# A nanobody against a bacterial DUF302 protein

The target is a bacterial DUF302 domain-containing protein, and the sequence used here may be just one domain of it. The site is largely helical and hydrophobic, with some polar strand residues and a loop near the N-terminus.

Target sequence: MEQPDFSYTVTTARDFEAAVKAVEEATAAQGMKVQHVHDVQATLRSKGYDSDPLKIIEICNARYAHEVLAKDILISLMMPCKINVYVRDGKTYISALRPTMLAQFFPHARLEEVAREVDTKIRTIVEAAR

Starting nanobody (VHH) sequence: QLQLQESGPGLVKPSETLSLTCTVSGGSSKPEAIVEGWIRQPPGKGLEWIGHIDDFGFTYYNPSLENRVTISVDTSKNQFSLKLSSVTAADTAVYYCARADFYIVGNKLQPKVYRGQGTLVTVSS

Backbone model:
Amino acid sequence: MEQPDFSYTVTTARDFEAAVKAVEEATAAQGMKVQHVHDVQATLRSKGYDSDPLKIIEICNARYAHEVLAKDILISLMMPCKINVYVRDGKTYISALRPTMLAQFFPHARLEEVAREVDTKIRTIVEAAR
Amino acid sequence: QLQLQESGPGLVKPSETLSLTCTVSGGSSKPEAIVEGWIRQPPGKGLEWIGHIDDFGFTYYNPSLENRVTISVDTSKNQFSLKLSSVTAADTAVYYCARADFYIVGNKLQPKVYRGQGTLVTVSS
Repeated sequence: MEQPDFSYTVTTARDFEAAVKAVEEATAAQGMKVQHVHDVQATLRSKGYDSDPLKIIEICNARYAHEVLAKDILISLMMPCKINVYVRDGKTYISALRPTMLAQFFPHARLEEVAREVDTKIRTIVEAAR
Repeated sequence: QLQLQESGPGLVKPSETLSLTCTVSGGSSKPEAIVEGWIRQPPGKGLEWIGHIDDFGFTYYNPSLENRVTISVDTSKNQFSLKLSSVTAADTAVYYCARADFYIVGNKLQPKVYRGQGTLVTVSS
């Protein structure tokens, strides 16, 4: 199956909770901070819906955030970077939006260099956690 | 065409809560995902993001304001709102609501980003 060009997705042999922990540890190893972890399954259950496990892991680096927001404040609508861990058909996936898409969305902001730097860190985190 | 309009009191007393509503009108497409949020510009200063809310109801706040900010959605009225508690003169600013609609076209993600006209809120005793 062809992957979309806006995301990076891998499968892992780790179970769901082990994959979440692996992402958190790999994030710290890259000098980035896990700011919040959102439990989508728990949120949907509280509203009466069944779903497979999904966690959204917010990751940030204050230097990168400061740099991009100075260029265009509306980039904030797409922040912070996120790495998701989810289960589908019994398989655990780790997935992230590629920060390089920001350069396409905000071409006037000249984000190519910072977006590539963050994209490299995101891919390293995802591969270390798989 | 989708439009955003801020509404709320233009004058708020110190220590009280600033409350603004953004009304969303127009638009006929159903995006894959929506993000709605708030930014502000204090007089003579640059723009500052406040926070936003996603389709799941998760909020993402500027850490410097996190303890004082609540963003919420009323889908029945096509509105989302900002509450900022314990205001001081430093919170005087032009406040803008903003929204991003995300579409998937083929294998590409395409956002549309909208911003309101802005409303001045003055914090004064």

Numbering is sequential along each chain and follows no antibody scheme. Nothing here is measured: structures and binding effects alike are computational predictions.

In the starting model, the binder's framework covers target Ile73, while binder Val35, Ala98 and Ala100 gather around target Leu77. Among the binding loops, CDR2 lies against target His38 and Val40, and CDR3 reaches target Asp5, Phe6 and Phe105. Each variant is made from, and compared with, the working design, meaning the best so far. All changes are in the binder.

## p.Gly57Glu and p.Pro111Leu

With p.Gly57Glu and p.Pro111Leu, predicted binding is stronger. In CDR2, Gly57 has no steady partner, whereas glutamate forms a salt bridge with target Lys47. In CDR3, Pro111 touches target Met78 and Phe105, while leucine lies against target Phe105 and Phe106. Either the charge pair or the new hydrophobic packing could explain the gain, and both changes are kept.

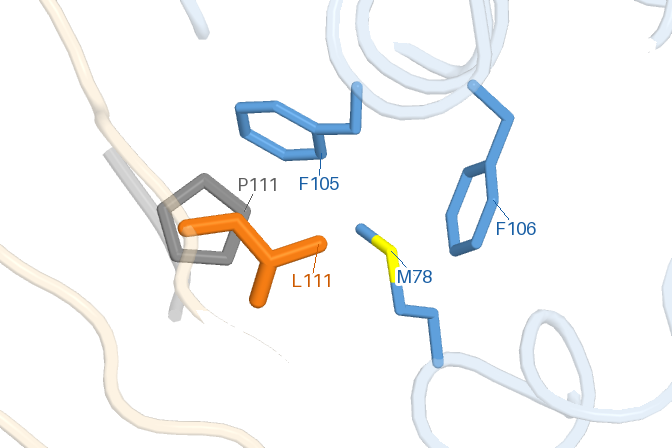
The p.Pro111Leu change near target Met78, Phe105 and Phe106, with the old side chain gray, the new one orange and target residues blue. These views use one predicted model apiece and draw its polar contacts as dashes; the text goes by what most predictions agree on, which may be fewer bonds.

## p.Ala98Gly

Computed binding goes down sharply with p.Ala98Gly. The methyl group of CDR3 Ala98 rests on target Leu77, which glycine hardly reaches. Lost packing and a more flexible backbone may both contribute. Alanine stays.

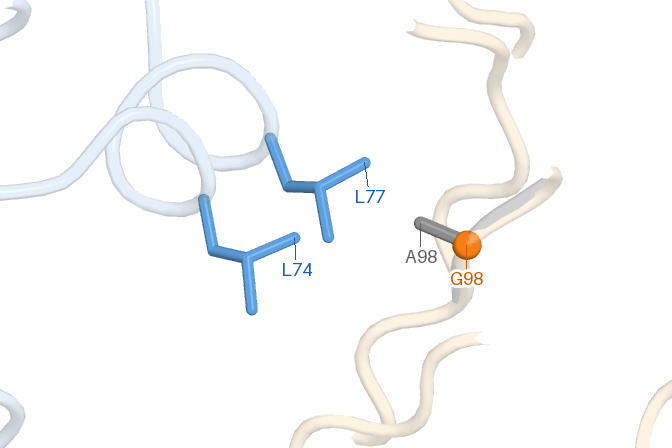
The p.Ala98Gly change beside target Leu74 and Leu77.

## p.Val113Ile

Predicted binding is about the same with p.Val113Ile. In CDR3, valine contacts target Leu74, and the longer isoleucine also reaches target Phe106. The added contact brings no clear benefit here, so the change is not adopted.

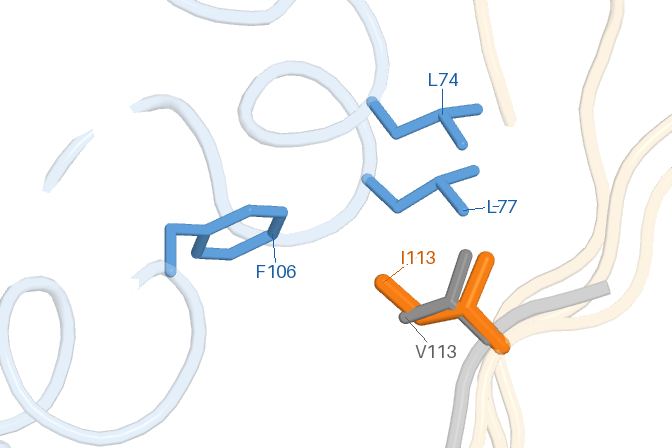
The p.Val113Ile change with target Leu74, Leu77 and Phe106.

## p.Phe56Met

The p.Phe56Met variant leaves computed binding essentially unchanged. CDR2 Phe56 sits against target Val40, while methionine meets target Leu44 instead. One hydrophobic contact seems to substitute for another, and the working design keeps phenylalanine.

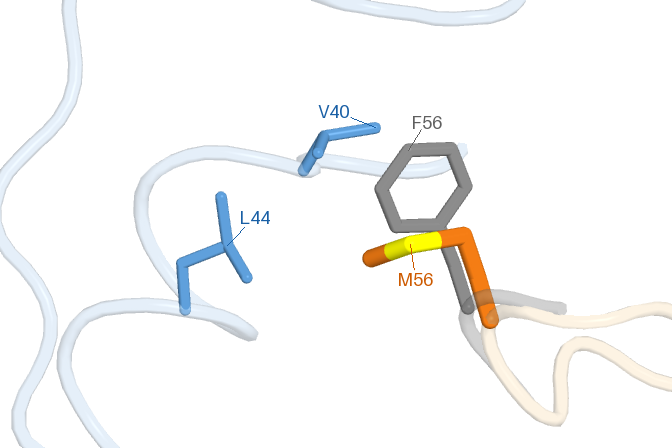
The p.Phe56Met change near target Val40 and Leu44.

## p.His52Phe, p.Ile104Val and p.Asn107Gln

Together, p.His52Phe, p.Ile104Val and p.Asn107Gln are predicted to impair binding severely. In the working design, CDR2 His52 hydrogen-bonds to the backbone of target Ser76 and Met79 and touches target Leu77. In CDR3, Ile104 contacts target Phe6, and Asn107 makes a backbone-to-backbone hydrogen bond with target Asp5.

The variant cannot be placed reliably on the target, so its contacts are unknown. Phenylalanine lacks histidine's hydrogen-bonding nitrogens, which makes it a plausible but unproven cause. None of the changes is kept.

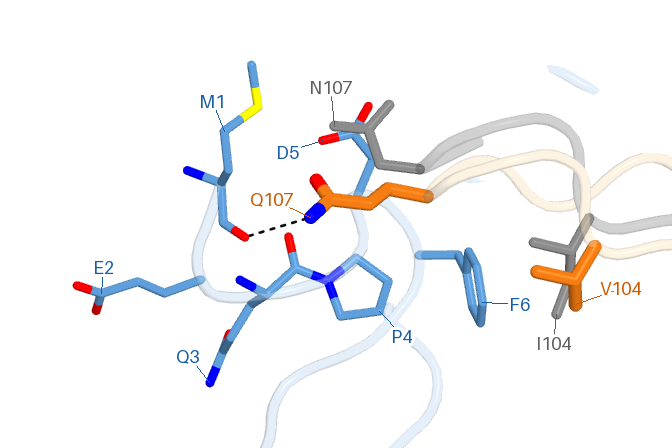
The p.Asn107Gln and p.Ile104Val changes along target residues Met1 to Phe6.

## p.Gly37Tyr, p.His52Ser and p.Leu109Trp

Predicted binding is far weaker with p.Gly37Tyr, p.His52Ser and p.Leu109Trp. Beforehand, CDR1 Gly37 only grazes target Leu77, and CDR3 Leu109 nestles among target Phe6, Met101 and Phe105. No trustworthy arrangement emerges afterward. The new aromatic rings may be too bulky, or serine too short to preserve the hydrogen bonds of binder His52. The variant is discarded.

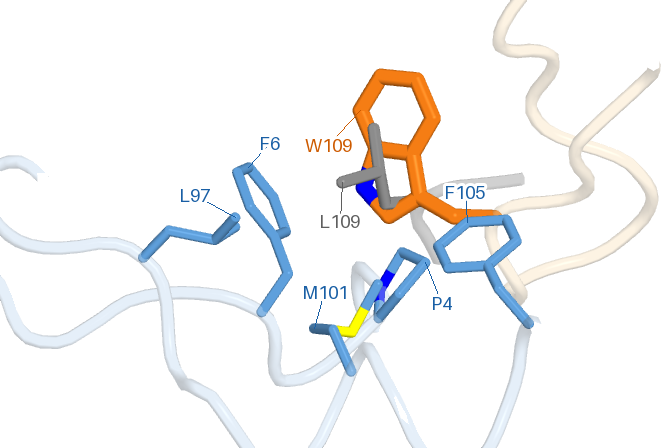
The p.Leu109Trp change among target Pro4, Phe6, Leu97, Met101 and Phe105.

## p.Tyr60Lys, p.Ala98Met and p.Lys108Asn

Combining p.Tyr60Lys, p.Ala98Met and p.Lys108Asn is predicted to destabilize the complex greatly. In the working design, CDR2 Tyr60 lies across target His38, Glu58, Pro80 and Lys82, and CDR3 Lys108 forms a salt bridge with target Asp5.

The variant's placement is uncertain. Asparagine cannot keep that charge pair, methionine may crowd target Leu77, and the new lysine could be repelled by target Lys82. These possibilities cannot be separated, and the working design stands.

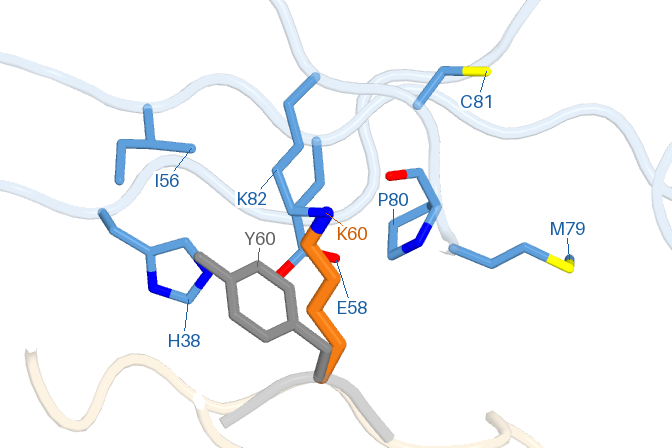
The p.Tyr60Lys change, overlaid on the earlier design's pose, near target His38, Glu58, Pro80 and Lys82.

## p.Tyr60Asn

Computed binding goes up markedly with p.Tyr60Asn. The broad packing of tyrosine gives way to a hydrogen bond with target Glu58, suggesting that a compact polar group suits this partly charged patch.

Contacts also shift elsewhere: binder Leu109 gains target Leu97, binder Leu111 gains target Met78, and binder Phe58 loses target Ile56. Some of the benefit may therefore come from the interface settling differently. Asn60 joins the working design.

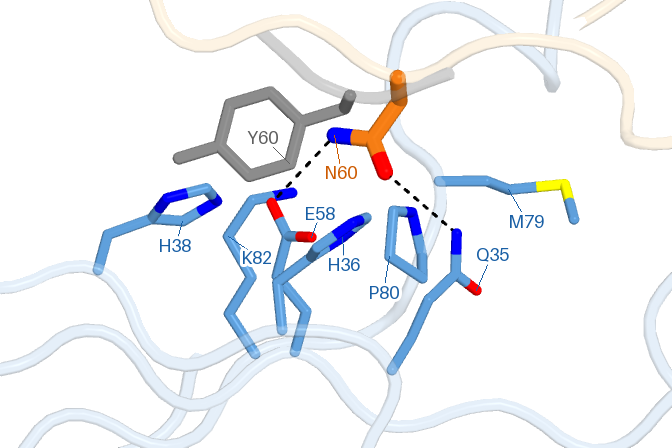
The p.Tyr60Asn change with target Gln35, His38, Glu58, Pro80 and Lys82.

## p.Val35Ile and p.Val113Thr

The pair p.Val35Ile and p.Val113Thr is predicted to impair binding. CDR1 position 35 touches target Leu77 with either side chain, but threonine at binder position 113 nearly loses target Leu74. Its hydroxyl probably suits that hydrophobic surface poorly, although crowding by the new isoleucine is also possible. The salt bridge from binder Glu57 to target Lys47, which comes and goes between models, reappears without rescuing the variant. Both changes are dropped.

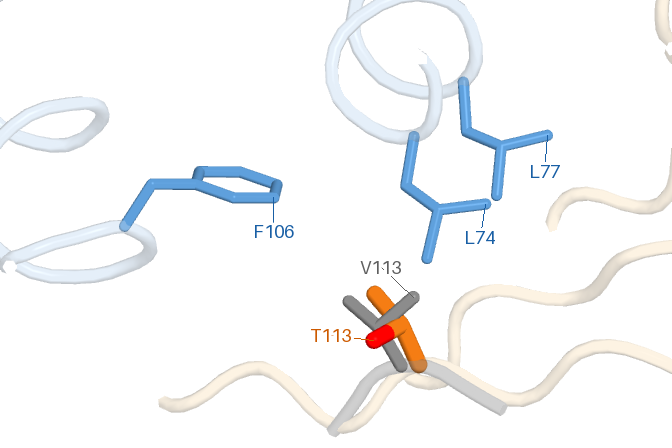
The p.Val113Thr change beside target Leu74, Leu77 and Phe106.

## p.Glu36Arg, p.Phe56Leu and p.Val113Ile

Together, p.Glu36Arg, p.Phe56Leu and p.Val113Ile are predicted to stabilize the complex. CDR1 position 36 only brushes target Leu77 before and after. Binder Leu56 retains the contact with target Val40, and binder Ile113 touches target Phe106 as well as Leu74. Meanwhile, binder Leu109 loses target Leu97.

Since p.Val113Ile alone makes little difference in an earlier design, the gain may come from the other changes or from the combination. The contacts do not settle which. All three are carried forward.

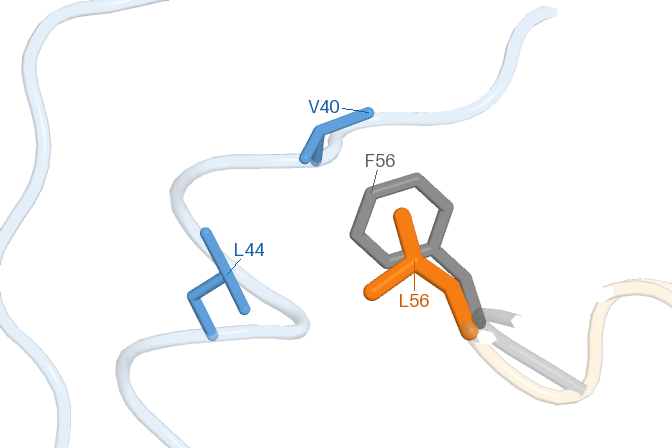
The p.Phe56Leu change next to target Val40 and Leu44.

## p.Arg36Glu, p.Leu111Pro and p.Ile113Val

Restoring starting residues through p.Arg36Glu, p.Leu111Pro and p.Ile113Val makes predicted binding much weaker. Binder position 36 remains marginal to the interface. Proline keeps target Phe105 but gives up target Met78 and Phe106, and valine keeps only target Leu74. Neither CDR3 position now covers target Phe106, which may explain the drop, though the charge reversal could also matter. The reversions are rejected.

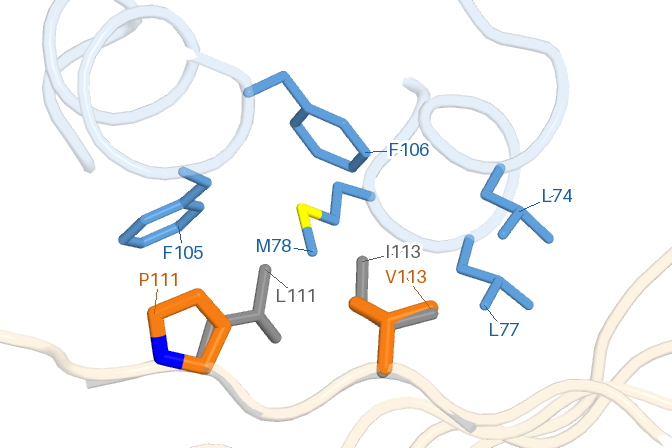
The p.Ile113Val and p.Leu111Pro changes with target Leu74, Met78, Phe105 and Phe106.

## p.Asn60Ile

With p.Asn60Ile, computed binding goes down. Isoleucine rests against target Glu58 and Pro80 but cannot make asparagine's hydrogen bond. Covering a carboxylate without offering it a polar partner is probably costly, so asparagine remains.

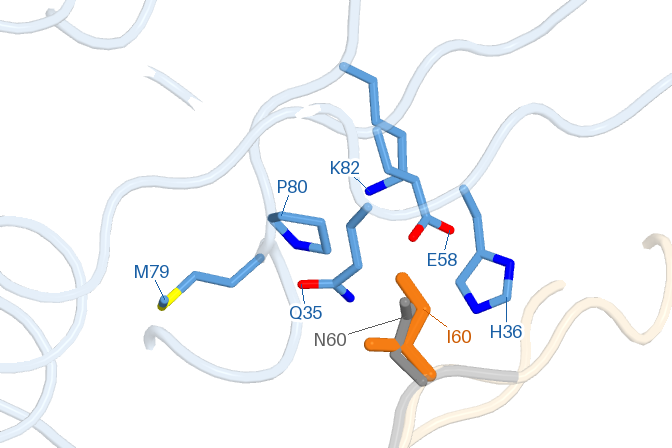
The p.Asn60Ile change near target Gln35, Glu58, Pro80 and Lys82.

## p.Arg36Trp, p.Leu56Ile and p.Ile113Ala

The variant carrying p.Arg36Trp, p.Leu56Ile and p.Ile113Ala is predicted to destabilize the complex substantially. Tryptophan, like arginine, scarcely meets target Leu77, and binder Ile56 still touches target Val40. Alanine, however, loses target Phe106 and most of its contact with target Leu74. Binder Leu111 also leaves target Met78, while binder Phe58 regains target Ile56. Thinner CDR3 packing is a likely cause, though it is not isolated. The working design is unchanged.

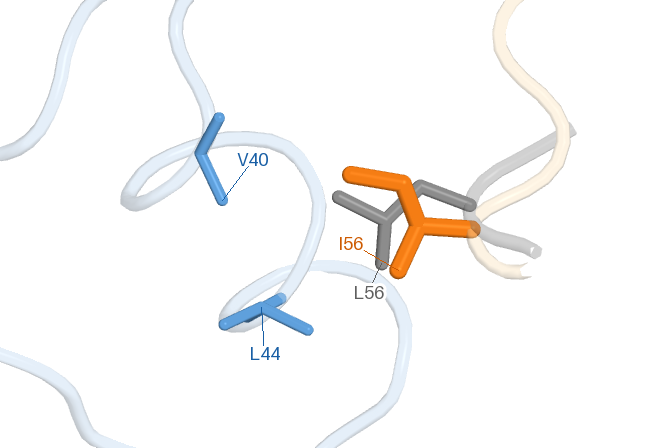
The p.Leu56Ile change beside target Val40 and Leu44.

## p.Phe58Ile

Predicted binding holds roughly steady with p.Phe58Ile. CDR2 Phe58 spans target His38, Val40 and Thr43, whereas isoleucine touches only the histidine. The ring's wider reach apparently adds little, but with no gain from replacing it, phenylalanine stays.

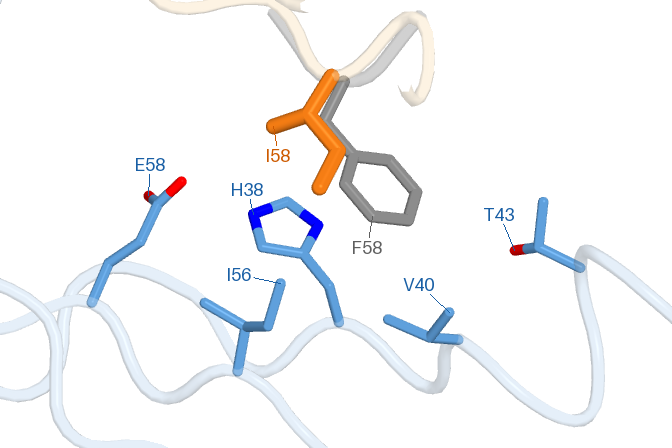
The p.Phe58Ile change with target His38, Val40 and Thr43.

## p.Ala100His and p.Asn107Val

Computed binding goes down steeply with p.Ala100His and p.Asn107Val. In the working design's CDR3, Ala100 sits against target Leu77, while Asn107 touches target Pro4 and pairs with the backbone of target Asp5. The variant yields no dependable binding geometry. Histidine may not fit in alanine's space, and valine, though still capable of backbone hydrogen bonds, may favor another loop shape. Neither is retained.

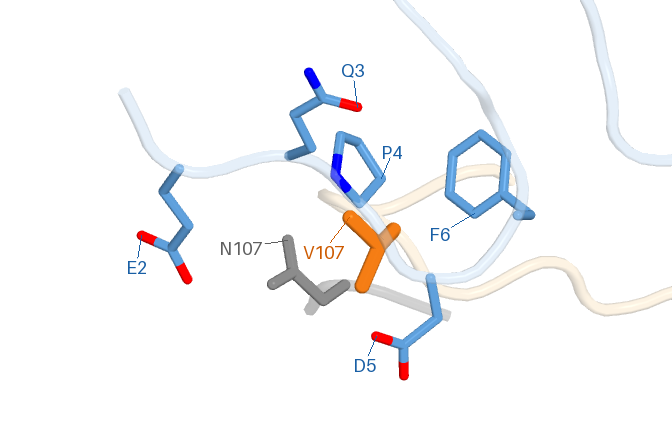
The p.Asn107Val change, overlaid on the earlier design's pose, along target residues Glu2 to Phe6.

## The resulting design

The best design overall carries p.Glu36Arg, p.Phe56Leu, p.Gly57Glu, p.Tyr60Asn, p.Pro111Leu and p.Val113Ile. Its predicted binding is far stronger than the starting nanobody's, and its interface is modelled with confidence.

Final sequence: QLQLQESGPGLVKPSETLSLTCTVSGGSSKPEAIVRGWIRQPPGKGLEWIGHIDDLEFTNYNPSLENRVTISVDTSKNQFSLKLSSVTAADTAVYYCARADFYIVGNKLQLKIYRGQGTLVTVSS

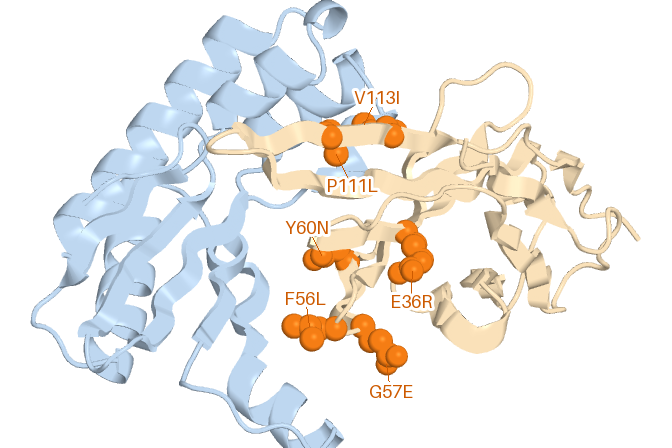
The whole final complex, with the target pale blue, the binder pale orange and side chains that differ from the start as orange spheres.

## What this target wants from a binder

The predictions favor close hydrophobic cover of target Ile73, Leu74, Leu77, Met78, Phe105 and Phe106. Binder Ile39, Leu47 and Trp49 supply it from the framework, with Val35, Phe102, Leu109, Leu111 and Ile113 contributing from the loops. Near target Leu77, alanine is favored over glycine at binder position 98. Larger residues at binder positions 37, 98, 100 and 109 look risky, though they appear only alongside other changes. The same caveat applies to alanine or threonine at binder position 113. Binder positions 56 and 58 tolerate some hydrophobic substitution.

Among polar contacts, the clearest preference is for asparagine at binder position 60, hydrogen-bonded to target Glu58, over tyrosine or isoleucine. With less direct support, the predictions favor keeping the hydrogen bonds from binder His52 and Asn107 to the target backbone, along with the salt bridges from binder Glu57 to target Lys47 and from binder Lys108 to target Asp5.